Substitutions in a minibinder against a CdiI immunity protein

The binder covered an exposed strand near the target's N-terminus and the face of the adjoining C-terminal helix, where hydrophobic side chains lay among charged ones. The target was a CdiI immunity protein domain-containing protein from Gammaproteobacteria, and the binder was a 71-residue minibinder. All structures and effects on binding were computed, not measured.

Target sequence: MANLVLVIDGLKIGTLSSPTYIPSFMNSLESLLVEEIYFCEKMDKDLFHEIIREGKLENENIFTLEETFDDFMKRCIRDRENFYFYFKLYEEHFFSYENITVNTPMIKIVSINKFVEFLNELKSYFQ

Starting binder: NEAMKVVVAIDDDDKYFALIIEQPNGDIKIFIKSDNGSLKAEIEGDKIEIEKDGDFEIDEEFLKELLKLLN

In silico complex, binder last:
């Protein structure tokens, strides 16, 4: 158990006010890499932004982390080279978040190679 | 005392990721990986150890900004 946050563009997603079960958090990240439900052969940055603008990610490509991240809507698409992440803080939320606007999409594109490297380092530390 | 704190930070330009771990006793471990290299730091009280690999440029100011994420 640890108080754990993800930081994207200097913004803290999750909370340092309540503990997260690290083994389950790592398993959730691993599932994003291996599960076919996240895979899209022909994704790119422009298409991802268009899908978001059209509201099409509201009910698709849902992923979970631990309950300490439940204040955020979380969506993910993976192609052969990148992850395309979407986060949105719900208007009704339990914890406090600095500088995060409710109901406003936050987007992060991460290379698969970089994602694998940080997942391996995280696993090496907590194994 | 406080629980362990873990920060996983990813730069928007995909330039680096950082893993920052603070133990309840205040000891801190930092791992930073970029395309050009990596850095590991350990902070134990007033002792600081830094190991760099590759062409990774890190200064004290950058480390101070990363450590603010633990608050």
């Amino acid at each position: 158990m640890a108080n754990l946050v993800l930081v994207i563009d200097g913004l803290k997603i999750g909370t340092l006010s309540s503990p997260t079960y690290i083994p389950s958090f790592m398993n959730s990240l691993e599932s994003l890499l291996v599960e076919e439900i996240y895979f899209c052969e022909k994704m790119d940055k422009d298409l991802f932004h268009e899908i978001i603008r059209e509201g099409k990610l509201e009910n698709e490509n849902i992923f979970t982390l631990e309950e300490t991240f439940d204040d955020f809507m979380k969506r993910c698409i993976r192609d052969r080279e990148n992850f395309y992440f979407y986060f949105k803080l719900y208007e009704e939320h339990f914890f406090s978040y600095e500088n995060i606007t409710v109901n406003t999409p936050m987007i992060k594109i991460v290379s698969i190679n970089k994602f694998v490297e940080f997942l391996n380092e995280l696993k090496s530390y907590f194994q | 005392n406080e629980a362990m704190k873990v920060v996983v930070a990813i730069d928007d330009d995909d330039k680096y990721f950082a893993l920052i771990i603070e133990q309840p006793n205040g000891d801190i471990k930092i791992f930073i990986k970029s395309d050009n290299g990596s850095l590991k730091a350990e902070i134990e009280g007033d002792k600081i150890e830094i190991e760099k690999d590759g062409d990774f440029e890190i200064d004290e100011e950058f480390l101070k900004e990363l450590l603010k994420l633990l608050n």

In the starting design, which served as the first lead, binder M4, V6, V8 and I10 made backbone hydrogen bonds along the target strand. Binder F17, L19 and I21, on the second strand, lay against the helix.

The first candidate, carrying A9->Y and I10->R on the first strand, was predicted to bind far more weakly than the current lead. Tyrosine kept the contact with target V7. Arginine added a backbone hydrogen bond to target D9 but lost isoleucine's packing against target V110 and F118. A charged group probably suited that hydrophobic patch poorly, although neither substitution was tested alone.

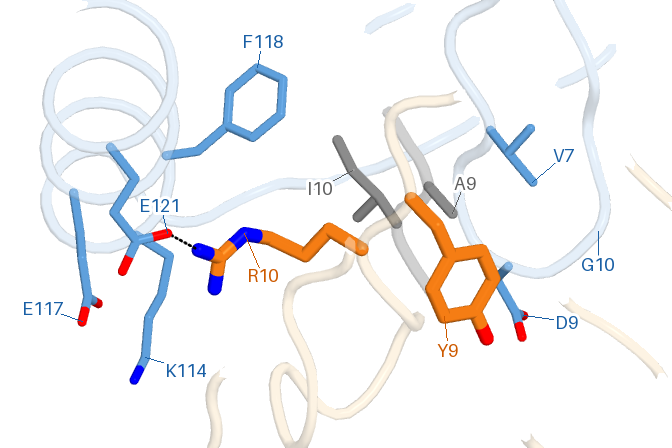
I10->R and A9->Y near target V7, D9, K114 and F118, with old side chains gray, new ones orange and target residues blue. The close-ups each come from a single predicted structure, whose polar contacts are dashed; some don't hold up in repeat predictions, and the text doesn't count them.

With D13->N, predicted binding was essentially unchanged. This loop aspartate had only grazed target K108, and asparagine made no lasting contact, so the charge appeared dispensable.

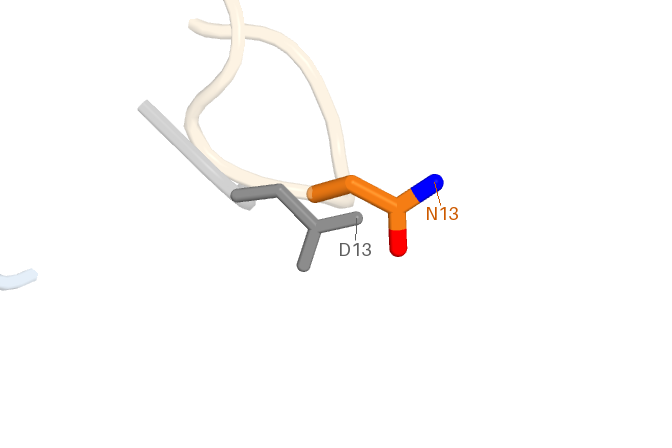
D13->N, with no target residue close enough to draw.

Upon K5->Q and F31->G, the modelled complex formed about as readily as before. On the first strand, glutamine turned a marginal contact with target N3 into a hydrogen bond. On the third, glycine removed the ring that had rested on target E121, and binder I10 also lost contact with target F118. Gains and losses may have cancelled.

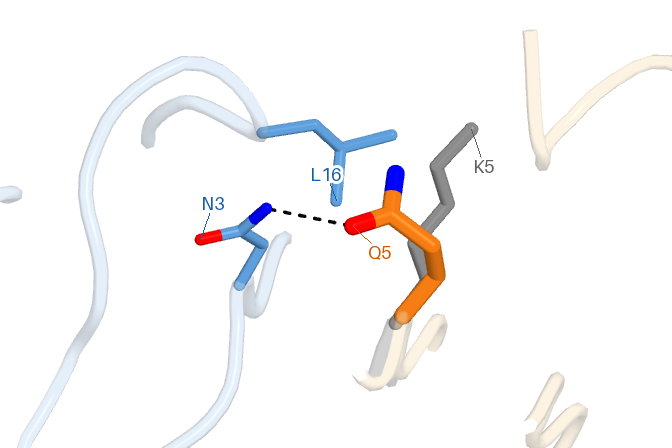
K5->Q beside target N3 and L16.

For the D14->F candidate, the computed interface bound about as well as the current lead's. The loop gave up a salt bridge and its other contacts with target K114, and phenylalanine found no steady partner. That ion pair therefore seemed to contribute little.

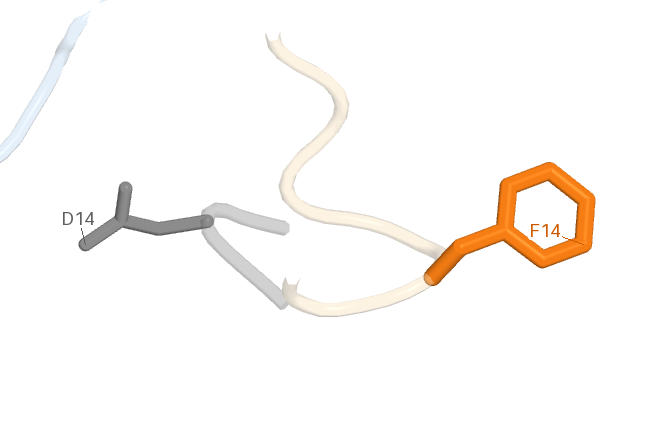
D14->F, with the old binder laid onto the new pose and no target residue in range.

With F31->A and L70->A included, the binder was expected to track the current lead closely. Position 31 again lost target E121, while position 70, in the binder's helix, only brushed target L16 with either side chain. New contacts from binder V6 and I10 may have offset the losses.

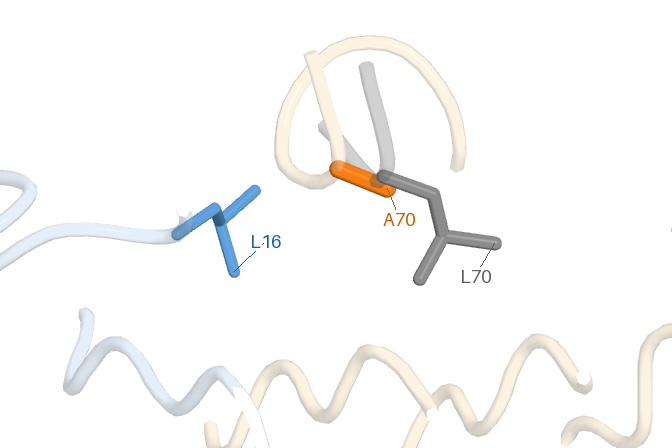
L70->A beside target L16.

For D12->S with L70->F, predicted binding deteriorated. In the loop, serine replaced a like-charge approach to target D9 with hydrogen bonding, while phenylalanine lost a faint contact with target L16. These seemingly benign changes did not explain the decline.

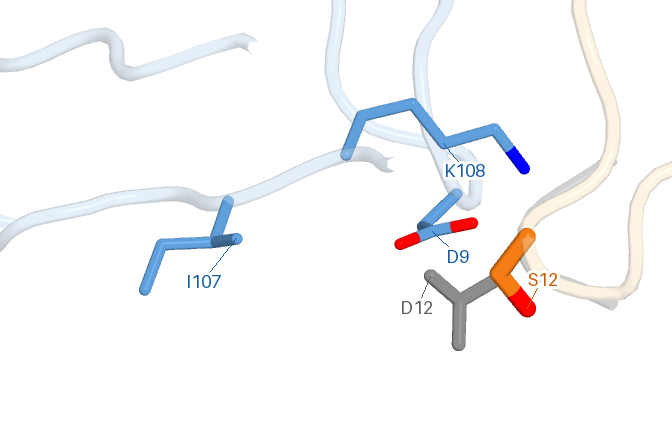
D12->S near target D9, I107 and K108.

The candidate combining V7->S and V8->L was predicted to bind far more weakly than the current lead. Binder V7 had rested on target V5 and V7, and binder V8 had paired with their backbone while contacting target L6 and F118. Neither replacement held a steady contact, and the pose changed. Removing two β-branched residues, which favor strand geometry, may have undermined the pairing.

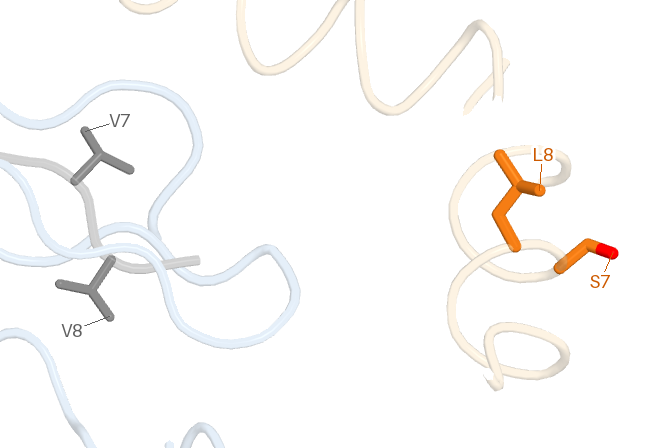
V8->L and V7->S, with the old binder laid onto the new pose and no target residue in range.

With V7->P and D14->E, computed binding stayed near that of the current lead. Proline lost valine's contacts with the target strand, glutamate lost the salt bridge to target K114, and the binder adopted a different pose. The contacts did not account for the neutral result, which gave no assurance that proline would fit the original arrangement.

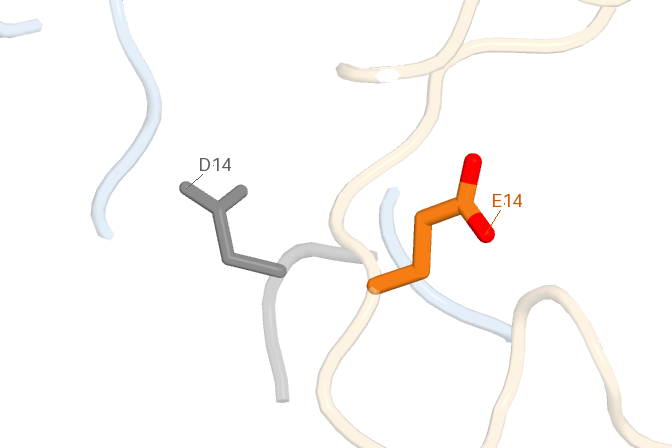
D14->E, with the old binder laid onto the new pose and no target residue in range.

Upon D13->E and K68->L, the complex was predicted to form about as readily. Before and after, loop position 13 merely skimmed target K108 and helix position 68 skimmed target K12, consistent with peripheral roles for both.

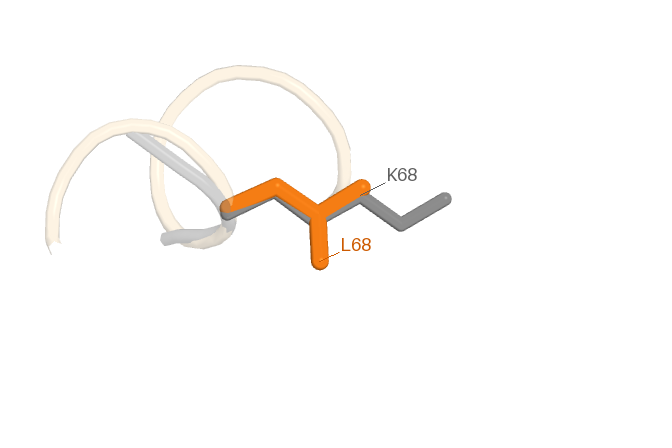
K68->L, with no target residue close enough to draw.

For D14->N, the modelled interface bound much as before. The neutral amide exchanged the salt bridge for glancing contacts with target K108, I109, V110 and K114, again suggesting that this position needed no acid.

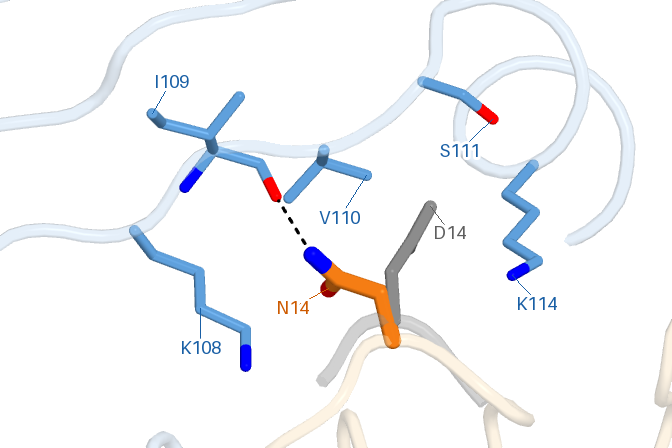
D14->N near target K108, I109, V110, S111 and K114.

With A9->V and D12->Q included, the binder was expected to outbind the starting design, and this candidate became the current lead. Valine kept the contact with target V7 and may have steadied the strand. Glutamine removed a negative charge beside target D9 and reached target V110 and K114, while binder I10 gained a backbone hydrogen bond to target D9. Reduced repulsion and longer strand pairing were plausible causes, although binder D11 now sat near the same target acid and neither substitution could be credited alone.

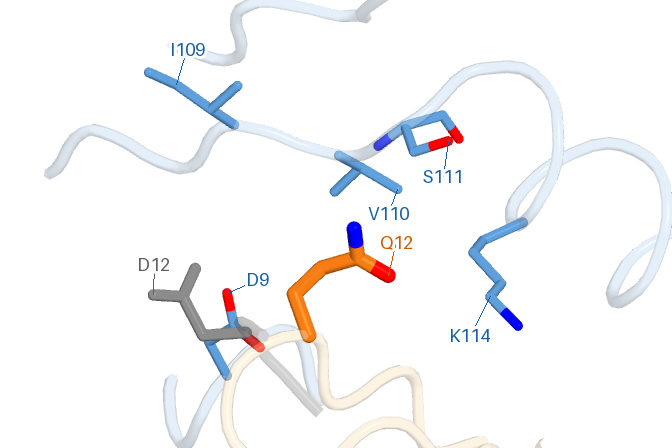
D12->Q near target D9, V110, S111 and K114, with the old binder laid onto the new pose.

For V7->R, made on this new lead, predicted binding deteriorated. Arginine still lay against target V5 but brought its positive charge close to target K12. Repulsion was a likely contributor, and binder K5 and V6 also lost contact with target L16 and A2, respectively.

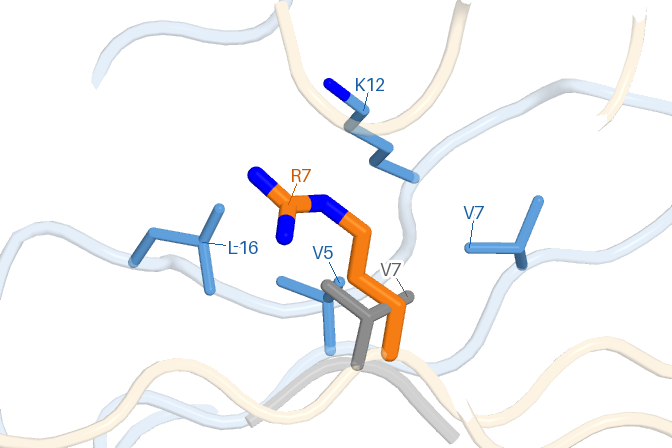
V7->R near target V5, V7, K12 and L16.

The V6->K candidate was predicted to bind on par with the current lead. Lysine lost contact with target L4 but preserved the backbone pairing and the packing against target A2 and F126. Its aliphatic stem presumably stood in for valine.

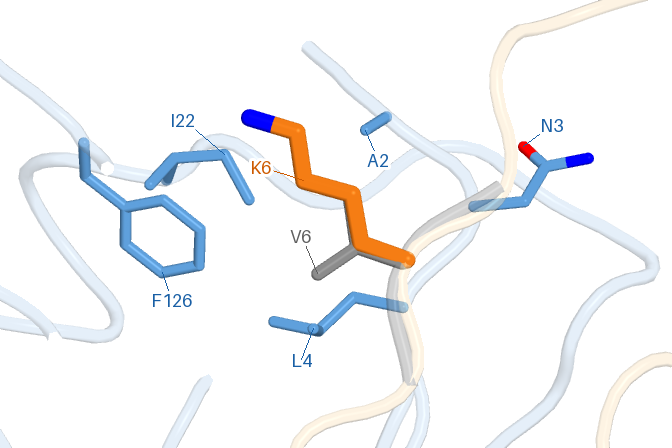
V6->K near target A2, N3, L4, I22 and F126.

With Q12->N, computed binding remained about the same. The shorter amide no longer lay against target V110 and K114, but formed hydrogen bonds with target D9 and the backbone of target I109. Either neutral amide apparently suited this loop site.

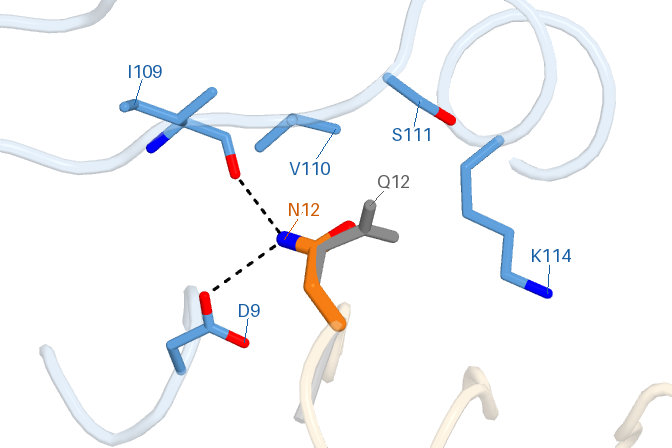
Q12->N near target D9, I109, V110 and K114.

Upon I21->V and A41->V, the modelled complex formed about as readily as with the current lead. The smaller residue at position 21 retained target Y125 but no longer reached target F126. Position 41, on the fourth strand, had no steady target contact in either form.

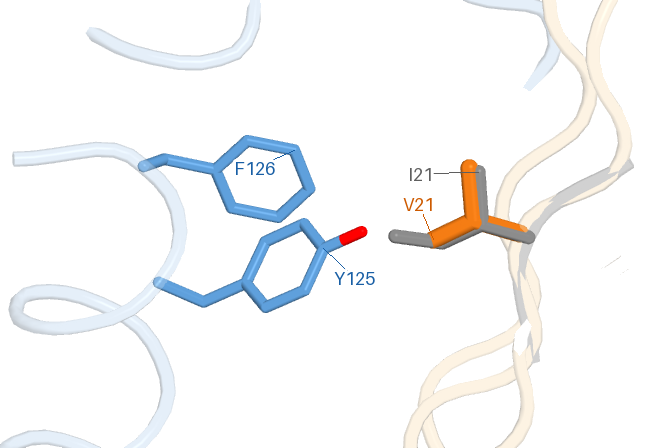
I21->V beside target Y125 and F126.

For Q12->N combined with I21->V, the interface was predicted to bind much like the current lead's. Asparagine again bonded to target D9 and I109, and valine again kept target Y125, so shortening both side chains carried no evident cost.

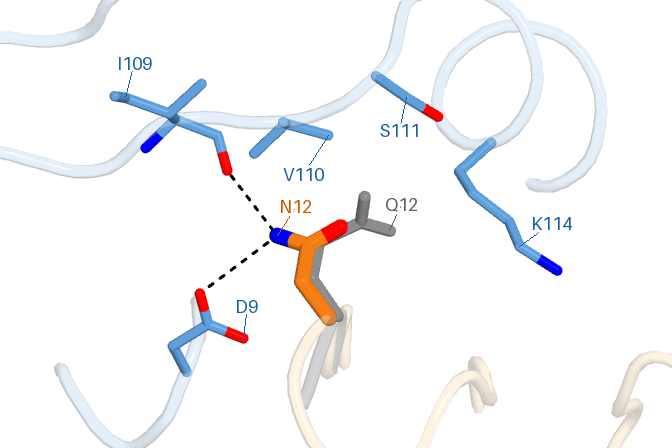
Q12->N near target D9, I109, V110, S111 and K114.

With M4->K included, the binder was expected to stay level with the current lead. This loop residue lost its packing against target A2 but kept its backbone hydrogen bond to target N3. Binder N1 and E2 gained contacts with target Y125, perhaps compensating for losses along the first strand.

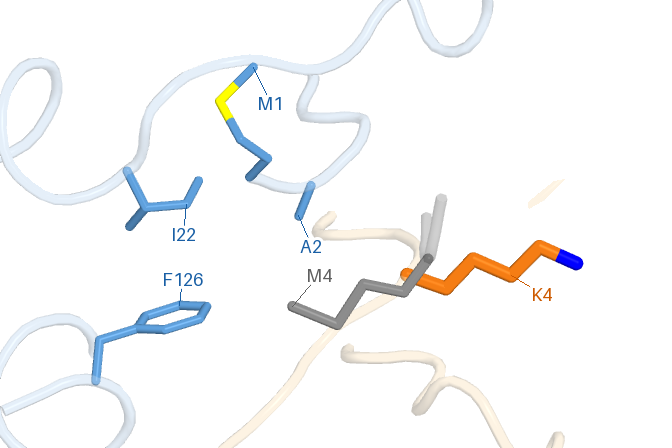
M4->K near target M1, A2, I22 and F126.

For F17->I, predicted binding improved, and the candidate became the current lead. On the second strand, isoleucine retained the ring's contacts with target E117, F118 and E121 and added target K114. Binder V8 also gained target L4 and F25, and binder I10 gained target I8. The smaller, β-branched side chain probably let the sheet settle more closely onto the hydrophobic surface.

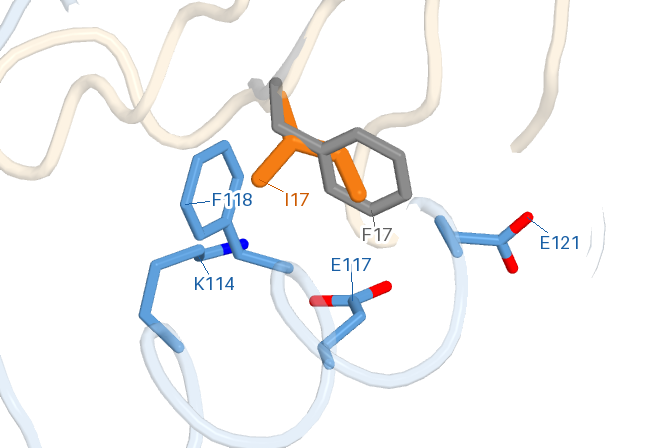
F17->I against target K114, E117, F118 and E121.

The D13->K candidate was predicted to bind on par with that lead. Lysine relieved a like-charge approach to target D9 but lost the backbone hydrogen bond to it and formed no salt bridge. The effects may have balanced, and the substitution was not retained.

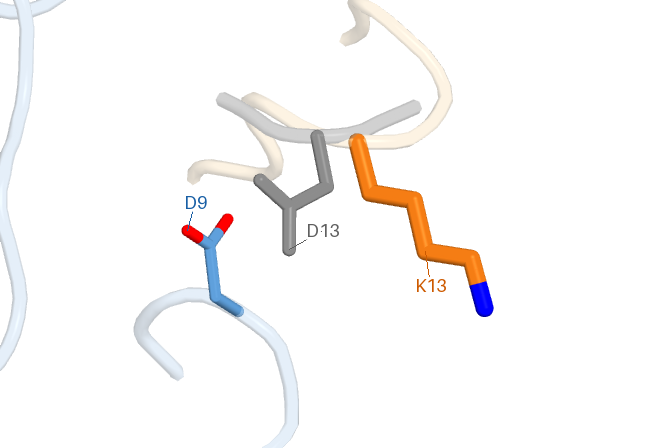
D13->K beside target D9.

The best design overall carried A9->V, D12->Q and F17->I. Its interface was modelled with confidence, and its predicted binding was far better than that of the starting design.

Final binder: NEAMKVVVVIDQDDKYIALIIEQPNGDIKIFIKSDNGSLKAEIEGDKIEIEKDGDFEIDEEFLKELLKLLN

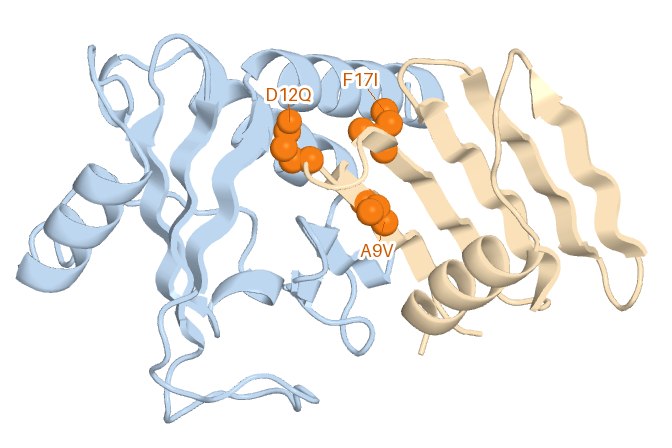
The final complex, with the target pale blue, the binder pale orange and side chains that differ from the start as orange spheres.

Taken together, the predictions favored a binder strand paired with the target backbone from N3 to D9, with valines at binder positions 7 to 9 and isoleucine at 10. Binder V8 and I10 filled the hydrophobic surface around target F118. Against the target helix, isoleucine was preferred to phenylalanine at binder position 17, alongside aliphatic residues at 19 and 21, and a neutral amide suited position 12 when accompanied by V9. Binder positions 4, 6, 13, 14 and 31 tolerated the replacements tried. The predictions argued against arginine at position 7, near target K12, against D12->S with L70->F, and most strongly against the paired substitutions that stripped hydrophobic packing from positions 8 or 10.